Researcher: What surface does the binder cover? The target is a tautomerase family protein from Gammaproteobacteria, possibly one domain of it, and the binder is a 92-residue minibinder. Here are the sequences.

Target: MPLYTVSTFNPIPQDKKQIIAKGITDTHCEITGAPAQFVQVLFFHGIKINKKQIAYVTGSIRSGRDASTKNKIITGFKEVIVNAIVTKQTNDSIGPERVSVVLQDVPAKWAIEGGAIMPEPGQEAEWLEKYAN

Starting binder: MVRKVQRLELKGGQVLELYPINPDPEDIKDIILEAVVGLYANEYGLNFSLEKKIEIIEKFSPGVFKDAEELEKIVDEVIEELEKRKEEEEDN

Predicted complex (target, then binder):
Amino acid sequence: MPLYTVSTFNPIPQDKKQIIAKGITDTHCEITGAPAQFVQVLFFHGIKINKKQIAYVTGSIRSGRDASTKNKIITGFKEVIVNAIVTKQTNDSIGPERVSVVLQDVPAKWAIEGGAIMPEPGQEAEWLEKYAN
Amino acid sequence: MVRKVQRLELKGGQVLELYPINPDPEDIKDIILEAVVGLYANEYGLNFSLEKKIEIIEKFSPGVFKDAEELEKIVDEVIEELEKRKEEEEDN
């Protein structure tokens, strides 16, 4: 179960939060094949971050994804956030380098969710059948 | 209206909001605590093992929460614990 937390000092407008949460979810699912139900997104504001950054993303993701996959996730998240926060009117030069993304690997057997063991990458469909209403 | 537990306001002026997936209520506290511990450990430069992060989460997650105010209290306590650990590391 990936968990992504977007941290800023100033609050992100509600409509932009919805765009970012959807973009993060879609990016993760497109790259990994995971079902959207596994992706959790949180927003924190009031957080003191590096002045050079507009947002800071921390993520907990399952172990076993290679560096190429992680880089695609990182790159995609930066674009999602920049496109949602930066208006064309204010600055075309503010780009993805102003978003920090840090990912932490978590083995599936160590997942902290209701005592259930999270599925290995590629086995999410079987796990979802257990939770289909 | 806040749809169940979607927004927490903390003593330090921080605000946490959950988007867009509506997880099982039994999992919300653990998800929030994992996010808080991960963020603050990384921001404070605390080099916690995964096992240590789980230990902290379990210490503050004794069961099912009742409402958002209970979660706010728990999250404030976790942040205070992490601030204490940051100060101990800086003093070393």
């Amino acid at each position: 179960m990936p968990l992504y937390t977007v941290s800023t000092f100033n609050p992100i407008p509600q409509d932009k939060k919805q765009i970012i949460a959807k973009g993060i979810t879609d990016t993760h699912c497109e790259i990994t094949g995971a079902p959207a139900q596994f992706v959790q997104v949180l927003f924190f504001h009031g957080i003191k971050i590096n002045k050079k950054q507009i947002a800071y993303v921390t993520g907990s993701i399952r172990s076993g994804r290679d560096a190429s996959t992680k880089n695609k996730i990182i790159t995609g998240f930066k674009e999602v956030i920049v496109n949602a926060i930066v208006t064309k009117q204010t600055n075309d030069s503010i780009g993805p380098e102003r978003v920090s993304v840090v990912l932490q690997d978590v083995p599936a057997k160590w997942a902290i969710e209701g005592g259930a063991i999270m599925p290995e990458p590629g086995q999410e469909a079987e796990w979802l059948e257990k939770y289909a209403n | 209206m806040v749809r169940k537990v979607q927004r927490l306001e903390l003593k330090g002026g921080q605000v946490l909001e959950l988007y867009p997936i509506n997880p099982d209520p039994e999992d919300i506290k653990d998800i929030i605590l994992e996010a808080v511990v991960g963020l603050y450990a990384n921001e404070y430069g605390l080099n916690f093992s995964l096992e240590k992060k789980i230990e902290i989460i379990e210490k503050f997650s004794p069961g099912v929460f009742k409402d958002a105010e209970e979660l706010e209290k728990i999250v404030d306590e976790v942040i205070e614990e992490l601030e204490k650990r940051k100060e101990e590391e800086e003093d070393n």

Modeller: It covers a mixed surface: target strands rich in greasy and aromatic side chains, bordered by helices that carry lysine, glutamine and a tryptophan. The binder's second strand runs beside a target strand, with backbone hydrogen bonds from binder Val15, Glu17 and Tyr19 to target His45, Phe43 and Val41. Its first helix crosses target Phe44 and Tyr56, and its second helix reaches target Trp110. Everything said here about structure and binding is inferred by computation, not observed in an experiment.

Researcher: Start with a double mutant, Asp27Pro with Leu39Ile, both in helix 1. What happens to predicted binding?

Modeller: It likely stays put, so the starting sequence remains the working design. Binder Asp27 sits at the edge, just within reach of the target's Glu113 and Gly114, and Pro27 keeps only a marginal contact with Glu113. Leu39 lies against target Ser7, Phe44, Ile47 and Tyr56, while Ile39 meets Thr5 and Phe44. One greasy side chain replaces another at 39, which may be why little changes.

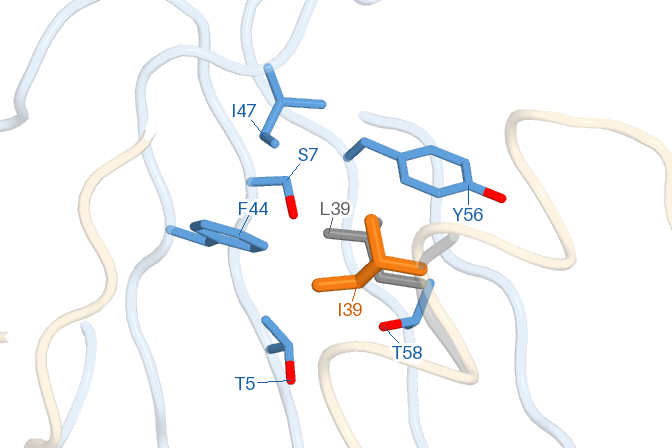
Leu39Ile near target Phe44, Ile47 and Tyr56, with the old side chain in gray, the new one in orange and the target's residues in blue. Dashes in these pictures mark polar contacts in a single prediction; the text counts only contacts that most of the models share.

Researcher: Next, Pro20Ser in strand 2 with Gly38Gln in helix 1. Does this pair reduce predicted binding to the target?

Modeller: No, it is predicted to increase it, and by a large margin, so both mutations are carried forward. Pro20 rests on the target's Ala21 and Val41; Ser20 instead hydrogen-bonds to target Gln40. Gly38 has no contact to lose, and Gln38 hydrogen-bonds to target Gln104. Binder Val2 also gains a backbone hydrogen bond to target Gln18 and contacts with Ala21 and Thr25, although Leu10 and Val36 let go of Phe44. New polar partners probably help, but the pair can't be split into separate credits.

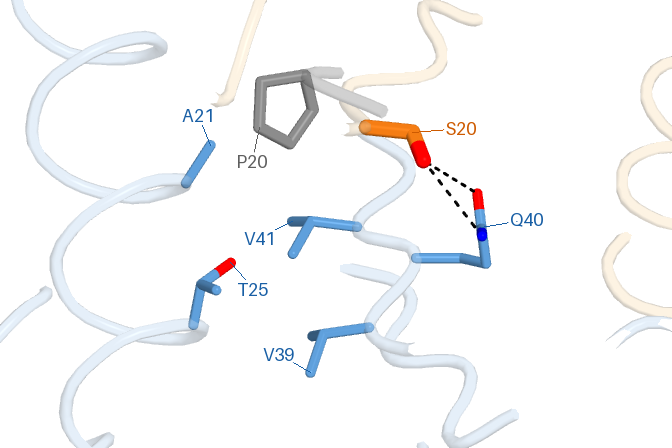
Pro20Ser beside target Ala21, Gln40 and Val41.

Researcher: Now Ile31His, a single mutation in helix 1. Is it a predicted improvement over the working design?

Modeller: No, the prediction is a step backward, and Ile31 stays. Ile31 touches target Gln40. His31 touches both Gln40 and Leu3, yet the whole binder shifts and its Glu34 loses Leu3. A more polar ring may simply suit this partly greasy spot less well than isoleucine does.

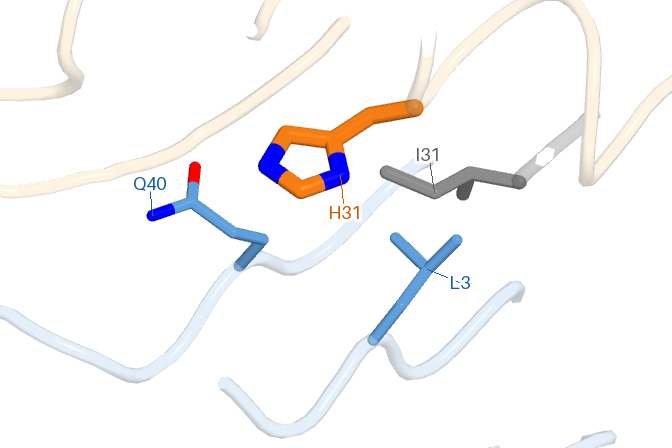
Ile31His near target Leu3 and Gln40.

Researcher: Two strand 2 mutations together: Val15Thr and Leu18Gln. Is predicted binding worse or better?

Modeller: Worse, by prediction, and neither is kept. Thr15 keeps the backbone pairing with target His45 and adds a side-chain hydrogen bond to it. Gln18 still touches target Leu42 and gains a hydrogen bond to Gln40. Elsewhere, though, binder Gln14 and Tyr40 come away from Phe44, and Glu43 from Ile47. The extra polar contacts apparently don't repay the greasy surface given up, though the pair doesn't show which mutation costs more.

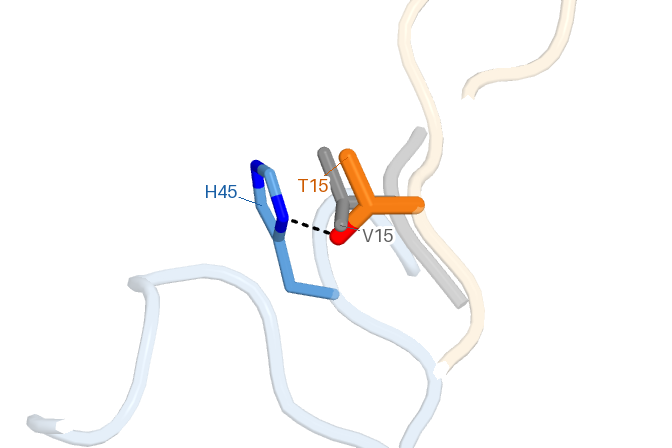
Val15Thr beside target His45.

Researcher: Move to helix 2, with Glu51Val and Glu58Ile. What does this mutant do to the predicted interaction?

Modeller: It is predicted to loosen it greatly, so both glutamates stay. None of these side chains, old or new, has a lasting contact with the target. What changes is the placement of the binder: Tyr40 loses target Phe44 and Ile47, and Glu43 loses Ile47, while Leu39 gains Tyr56. The contacts show the shift but not its cause.

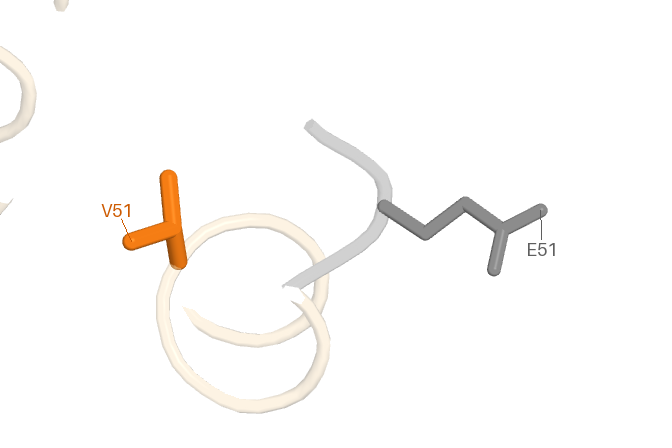
Glu51Val in helix 2, with no target residue close enough to be drawn.

Researcher: Then Glu43Ile, alone, in helix 1. Gain, loss or neutral for predicted binding?

Modeller: A predicted gain, and Ile43 joins the working design. Glu43 lies against target Ile47, whereas Ile43 lies against Tyr56. Nearby, Gln38 picks up hydrogen bonds to the backbone of target Gly59 and to Ser60, and Leu39 touches Ser7. The likely reason is that an uncharged, greasy side chain suits this surface better than a charged one.

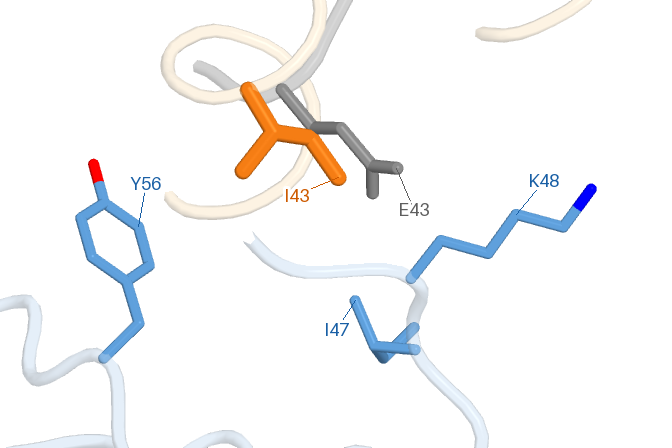
Glu43Ile near target Ile47 and Tyr56.

Researcher: A triple mutant: Ile21Asn at the end of strand 2, with Pro23Val and Asp24Lys in the loop after it. What happens to predicted binding?

Modeller: It likely stays put, and the working design is unchanged. Ile21 lies on the target's Ala36 and Gln37, while Asn21 makes only fleeting contact there and with Val39. Position 23 grazes Gln40 with either residue, and position 24 touches nothing before or after. Weaker contact at 21 would suggest a loss, so the contacts don't explain the even result; one mutation may be masking another.

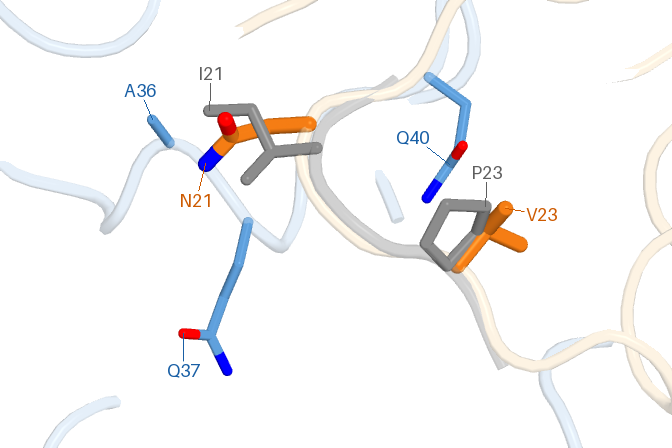
Ile21Asn and Pro23Val near target Ala36, Gln37 and Gln40.

Researcher: The same position by itself: Ile21Thr. Does it reduce predicted binding?

Modeller: Yes, it is predicted to reduce it, so Ile21 stays. Thr21 still touches target Ala36 but loses Gln37. Binder Glu17 gains contact with the target's Lys17, which doesn't make up the difference. Threonine is smaller and more polar than isoleucine, so it probably covers this patch less well.

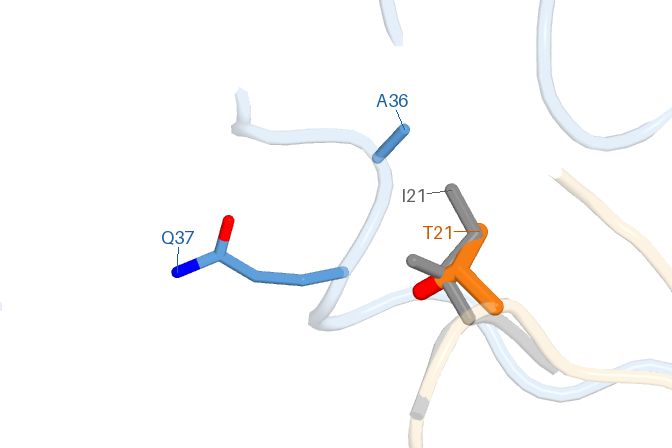
Ile21Thr near target Ala36 and Gln37.

Researcher: Now Val15Thr combined with Ile21Asn. Is this mutant a predicted improvement over the working design?

Modeller: No, it's a large predicted step backward, and neither mutation is kept. Thr15 retains its backbone pairing with target His45 and gains a side-chain hydrogen bond, but loses the greasy contact. Asn21 again has only a light touch on Ala36, Gln37 and Val39. Farther off, Gln38 loses the backbone of Gly59 and Ile43 loses Tyr56. Two greasy side chains turning polar at once is the probable problem, though their shares can't be separated.

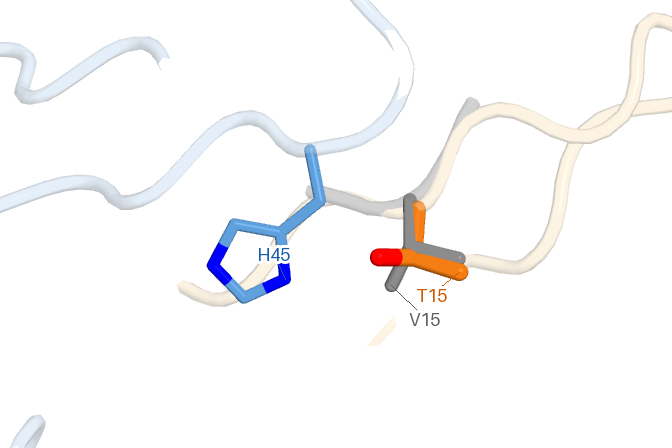
Val15Thr beside target His45, in the mutant that also carries Ile21Asn.

Researcher: Next, Tyr19Pro in strand 2 with Glu34Met in helix 1. Is predicted binding worse or better?

Modeller: Worse, by prediction, and both are dropped. Tyr19 spreads over the target's Lys17, Gln18, Ala21 and Phe43 and pairs with Val41 through the backbone. Pro19 touches only Gln40 and Leu42, and that pairing is gone. Met34 trades target Leu3 for Trp110. The binder shifts, and Val2 loses all its contacts with Gln18, Ala21 and Thr25. Losing a broad aromatic side chain probably hurts, but Glu34Met may contribute.

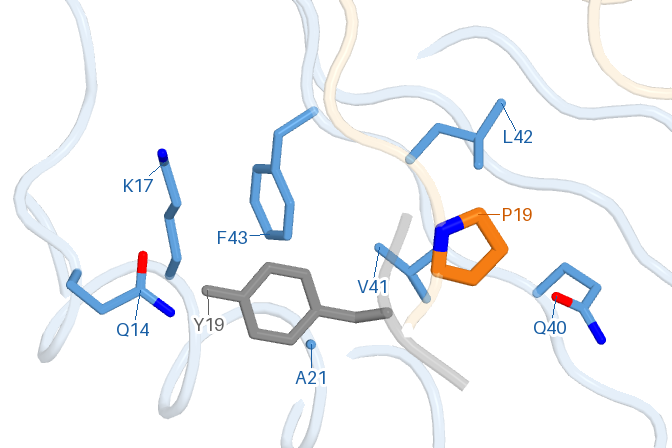
Tyr19Pro near target Lys17, Ala21, Val41 and Phe43.

Researcher: Another triple: Gln14Val and Tyr19Trp in strand 2, with Leu50Met in helix 2. What does it do to the predicted interaction?

Modeller: It is predicted to tighten it, and all three mutations are carried forward. Val14 meets target Ile47 in place of Phe44 and Gly46. Trp19 keeps every contact of Tyr19, including the backbone pairing with Val41. Met50 stays on Trp110 and exchanges Pro107 for Val106. Binder Glu17 also gains a hydrogen bond to the target's Gln14, and Ser20 one to the backbone of Val39. A large aromatic side chain clearly remains compatible with position 19, but the gain belongs to the trio.

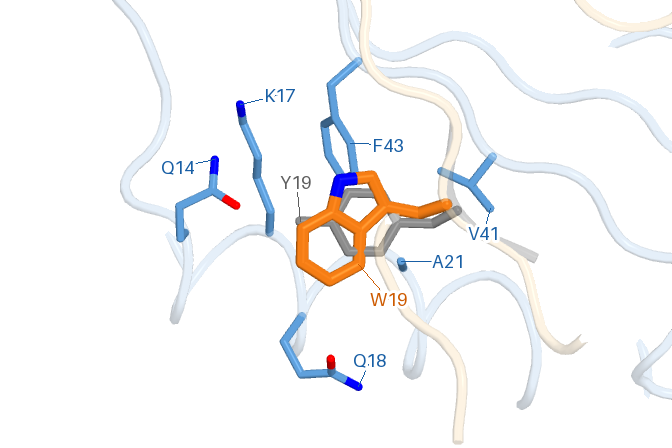
Tyr19Trp over target Lys17, Gln18, Ala21 and Phe43.

Researcher: Ala41Ser, a small mutation in helix 1. Gain, loss or neutral for predicted binding?

Modeller: Neutral, by prediction, and Ala41 stays. Neither side chain touches the target. Around it, binder Asn42 switches its hydrogen bond from target Tyr56 to Gln104, while Lys53 gives up its own bond to Gln104. Those exchanges may roughly cancel.

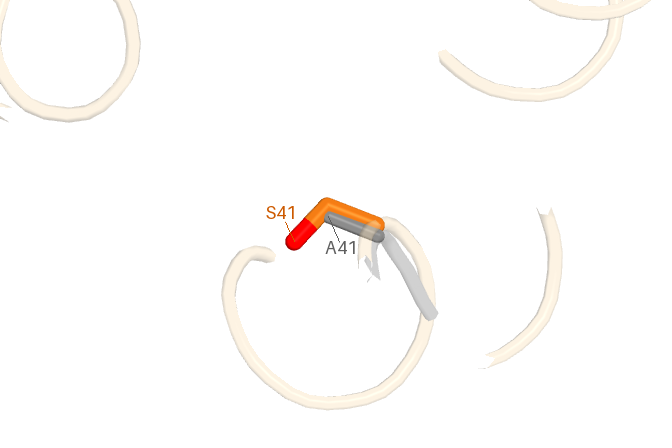
Ala41Ser in helix 1, with no target residue close enough to be drawn.

Researcher: Then Glu17Asp in strand 2 with Tyr40Leu in helix 1. What happens to predicted binding?

Modeller: It likely goes down, and by a lot, so neither is kept. Asp17 holds the salt bridge to the target's Lys17 and the backbone pairing with Phe43, but loses the hydrogen bond to Gln14 and the closer contact along Lys17. Leu40 still touches target Ile47, as Tyr40 does. Aspartate's shorter side chain may explain part of the drop; the share due to Tyr40Leu is unknown.

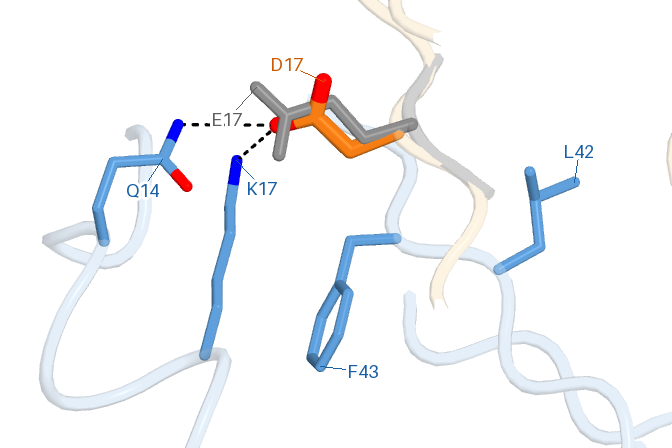
Glu17Asp near target Gln14, Lys17 and Phe43.

Researcher: Position 17 again, now Glu17Lys, with Ser20Met in the same strand and Asp27Asn in helix 1. Does this mutant reduce predicted binding?

Modeller: Yes, it is predicted to reduce it greatly, and all three are dropped. Lys17 keeps the backbone pairing with target Phe43 but loses the salt bridge and the hydrogen bond to Gln14. Met20 touches Gln40 but makes neither of Ser20's hydrogen bonds. Asn27 removes a like-charge clash with target Glu113, which evidently doesn't rescue the mutant. The binder shifts, and Val2 loses Ala21 and Thr25. Placing lysine against the target's own lysine is a likely cause, though not an isolated one.

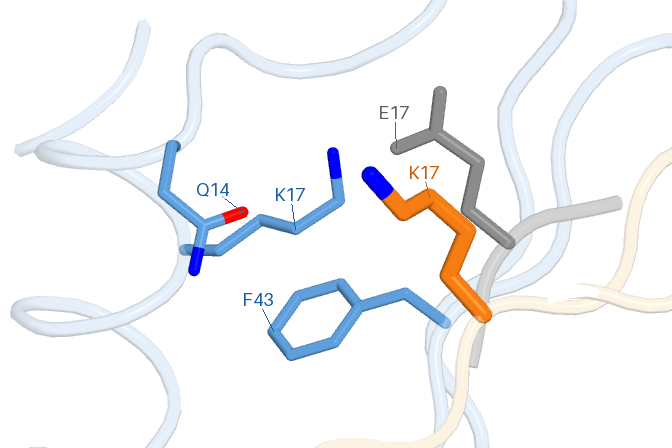
Glu17Lys facing target Gln14, Lys17 and Phe43.

Researcher: Back to helix 1 with Leu39Ala alone. Is it a predicted improvement over the working design?

Modeller: No, the prediction is a step backward, and Leu39 stays. Leu39 covers target Phe44 and Tyr56; Ala39 touches Phe44 and Thr5. Some neighbors adjust, with Tyr40 gaining Phe44 and Ile43 gaining Ile47, but Val14 loses Ile47. Alanine is probably too small to cover the aromatic surface here.

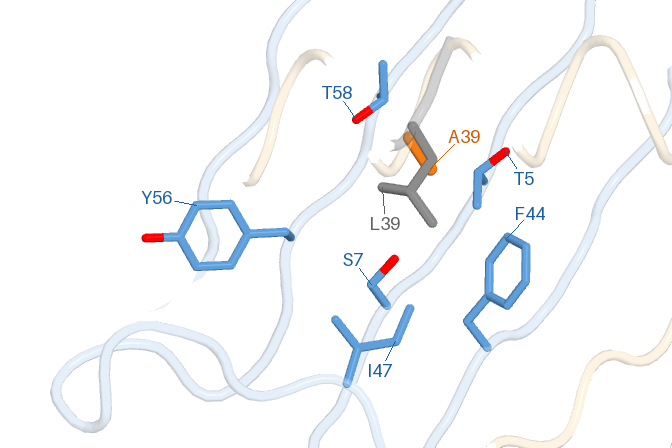
Leu39Ala near target Thr5, Phe44 and Tyr56.

Researcher: Now Asn42Ser in helix 1 with Arg85Ile in helix 3. Is predicted binding worse or better?

Modeller: Better, by prediction, and both mutations enter the working design. Ser42 keeps the hydrogen bond to target Tyr56 that Asn42 makes. Position 85 has no contact with the target before or after. The visible gain is at Gln38, which adds hydrogen bonds to the backbone of target Leu3 and Thr58. The smaller serine may allow that, but the pair leaves the cause open.

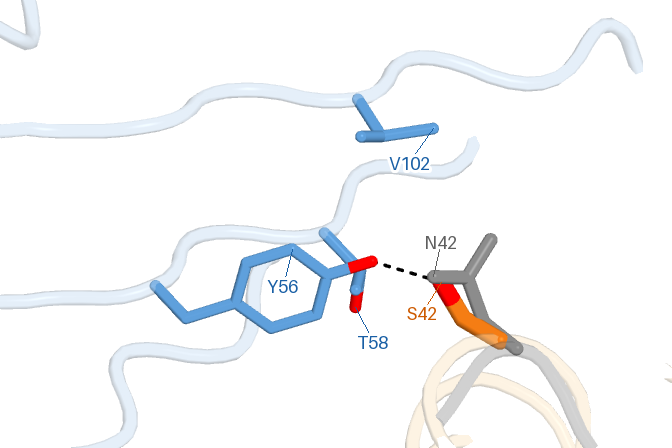
Asn42Ser near target Tyr56 and Thr58.

Researcher: And Leu16Ile in strand 2 with Leu39Tyr in helix 1. What does this pair do to the predicted interaction?

Modeller: It is predicted to loosen it greatly, so both leucines stay. Ile16 keeps target Phe44 but loses Leu42. Tyr39 touches more of the target than Leu39 does, adding Thr5 and Ile47 to Ser7, Phe44 and Tyr56, yet Gln38 loses the backbone of Leu3. Tyrosine may be too bulky for this spot, although Leu16Ile may share the blame.

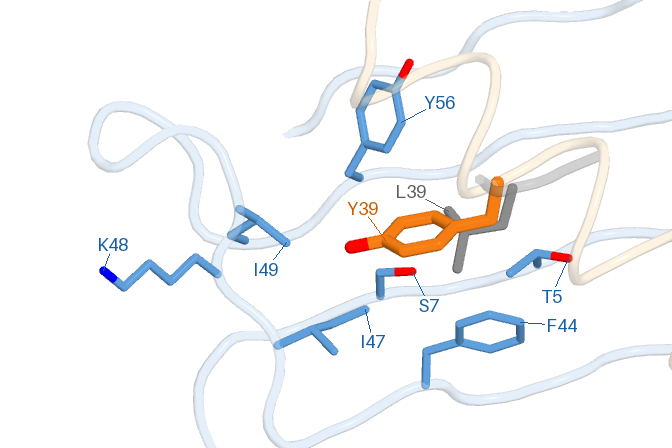
Leu39Tyr among target Phe44, Ile47 and Tyr56.

Researcher: Which design stands at the end, then?

Modeller: The one carrying Gln14Val, Tyr19Trp, Pro20Ser, Gly38Gln, Asn42Ser, Glu43Ile, Leu50Met and Arg85Ile. It is predicted to bind far better than the starting sequence.

Final binder: MVRKVQRLELKGGVVLELWSINPDPEDIKDIILEAVVQLYASIYGLNFSMEKKIEIIEKFSPGVFKDAEELEKIVDEVIEELEKIKEEEEDN

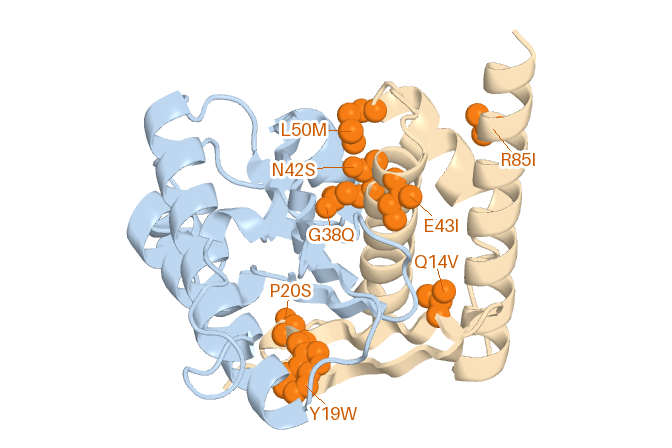
The whole final complex, target in pale blue and binder in pale orange, with the side chains that differ from the start as orange spheres.

Researcher: What does this target want from a binder?

Modeller: The predictions favor a strand that pairs with the target's His45, Phe43 and Val41, and a helix that covers Phe44 and Tyr56. In the strand, position 17 favors glutamate, facing the target's Lys17 and Gln14: both mutants that replace it fall far, though each carries other mutations. Position 19 favors a broad aromatic, and proline there appears in a weaker mutant. Position 21 favors isoleucine; threonine alone costs binding, while asparagine gives mixed results in combinations. Valine at 15 looks safer than threonine, which appears only in weaker pairs.

In the helix, position 39 favors a mid-sized greasy side chain. Alanine alone is worse, tyrosine comes with a large loss in a pair, and isoleucine sits in a pair that breaks even. Position 43 favors isoleucine over glutamate, and position 31 isoleucine over histidine, each tested alone. Glutamine at 38 and serine at 20 supply polar contacts at the rim, but both arrived together, so their separate worth is unsettled.

What to avoid is lysine facing the target's Lys17, polar swaps on the greasy patches, and the assumption that more contacts mean tighter binding. Nor are positions away from the target automatically free to change: replacing Glu51 and Glu58 together is predicted to be very costly, for reasons the contacts don't reveal.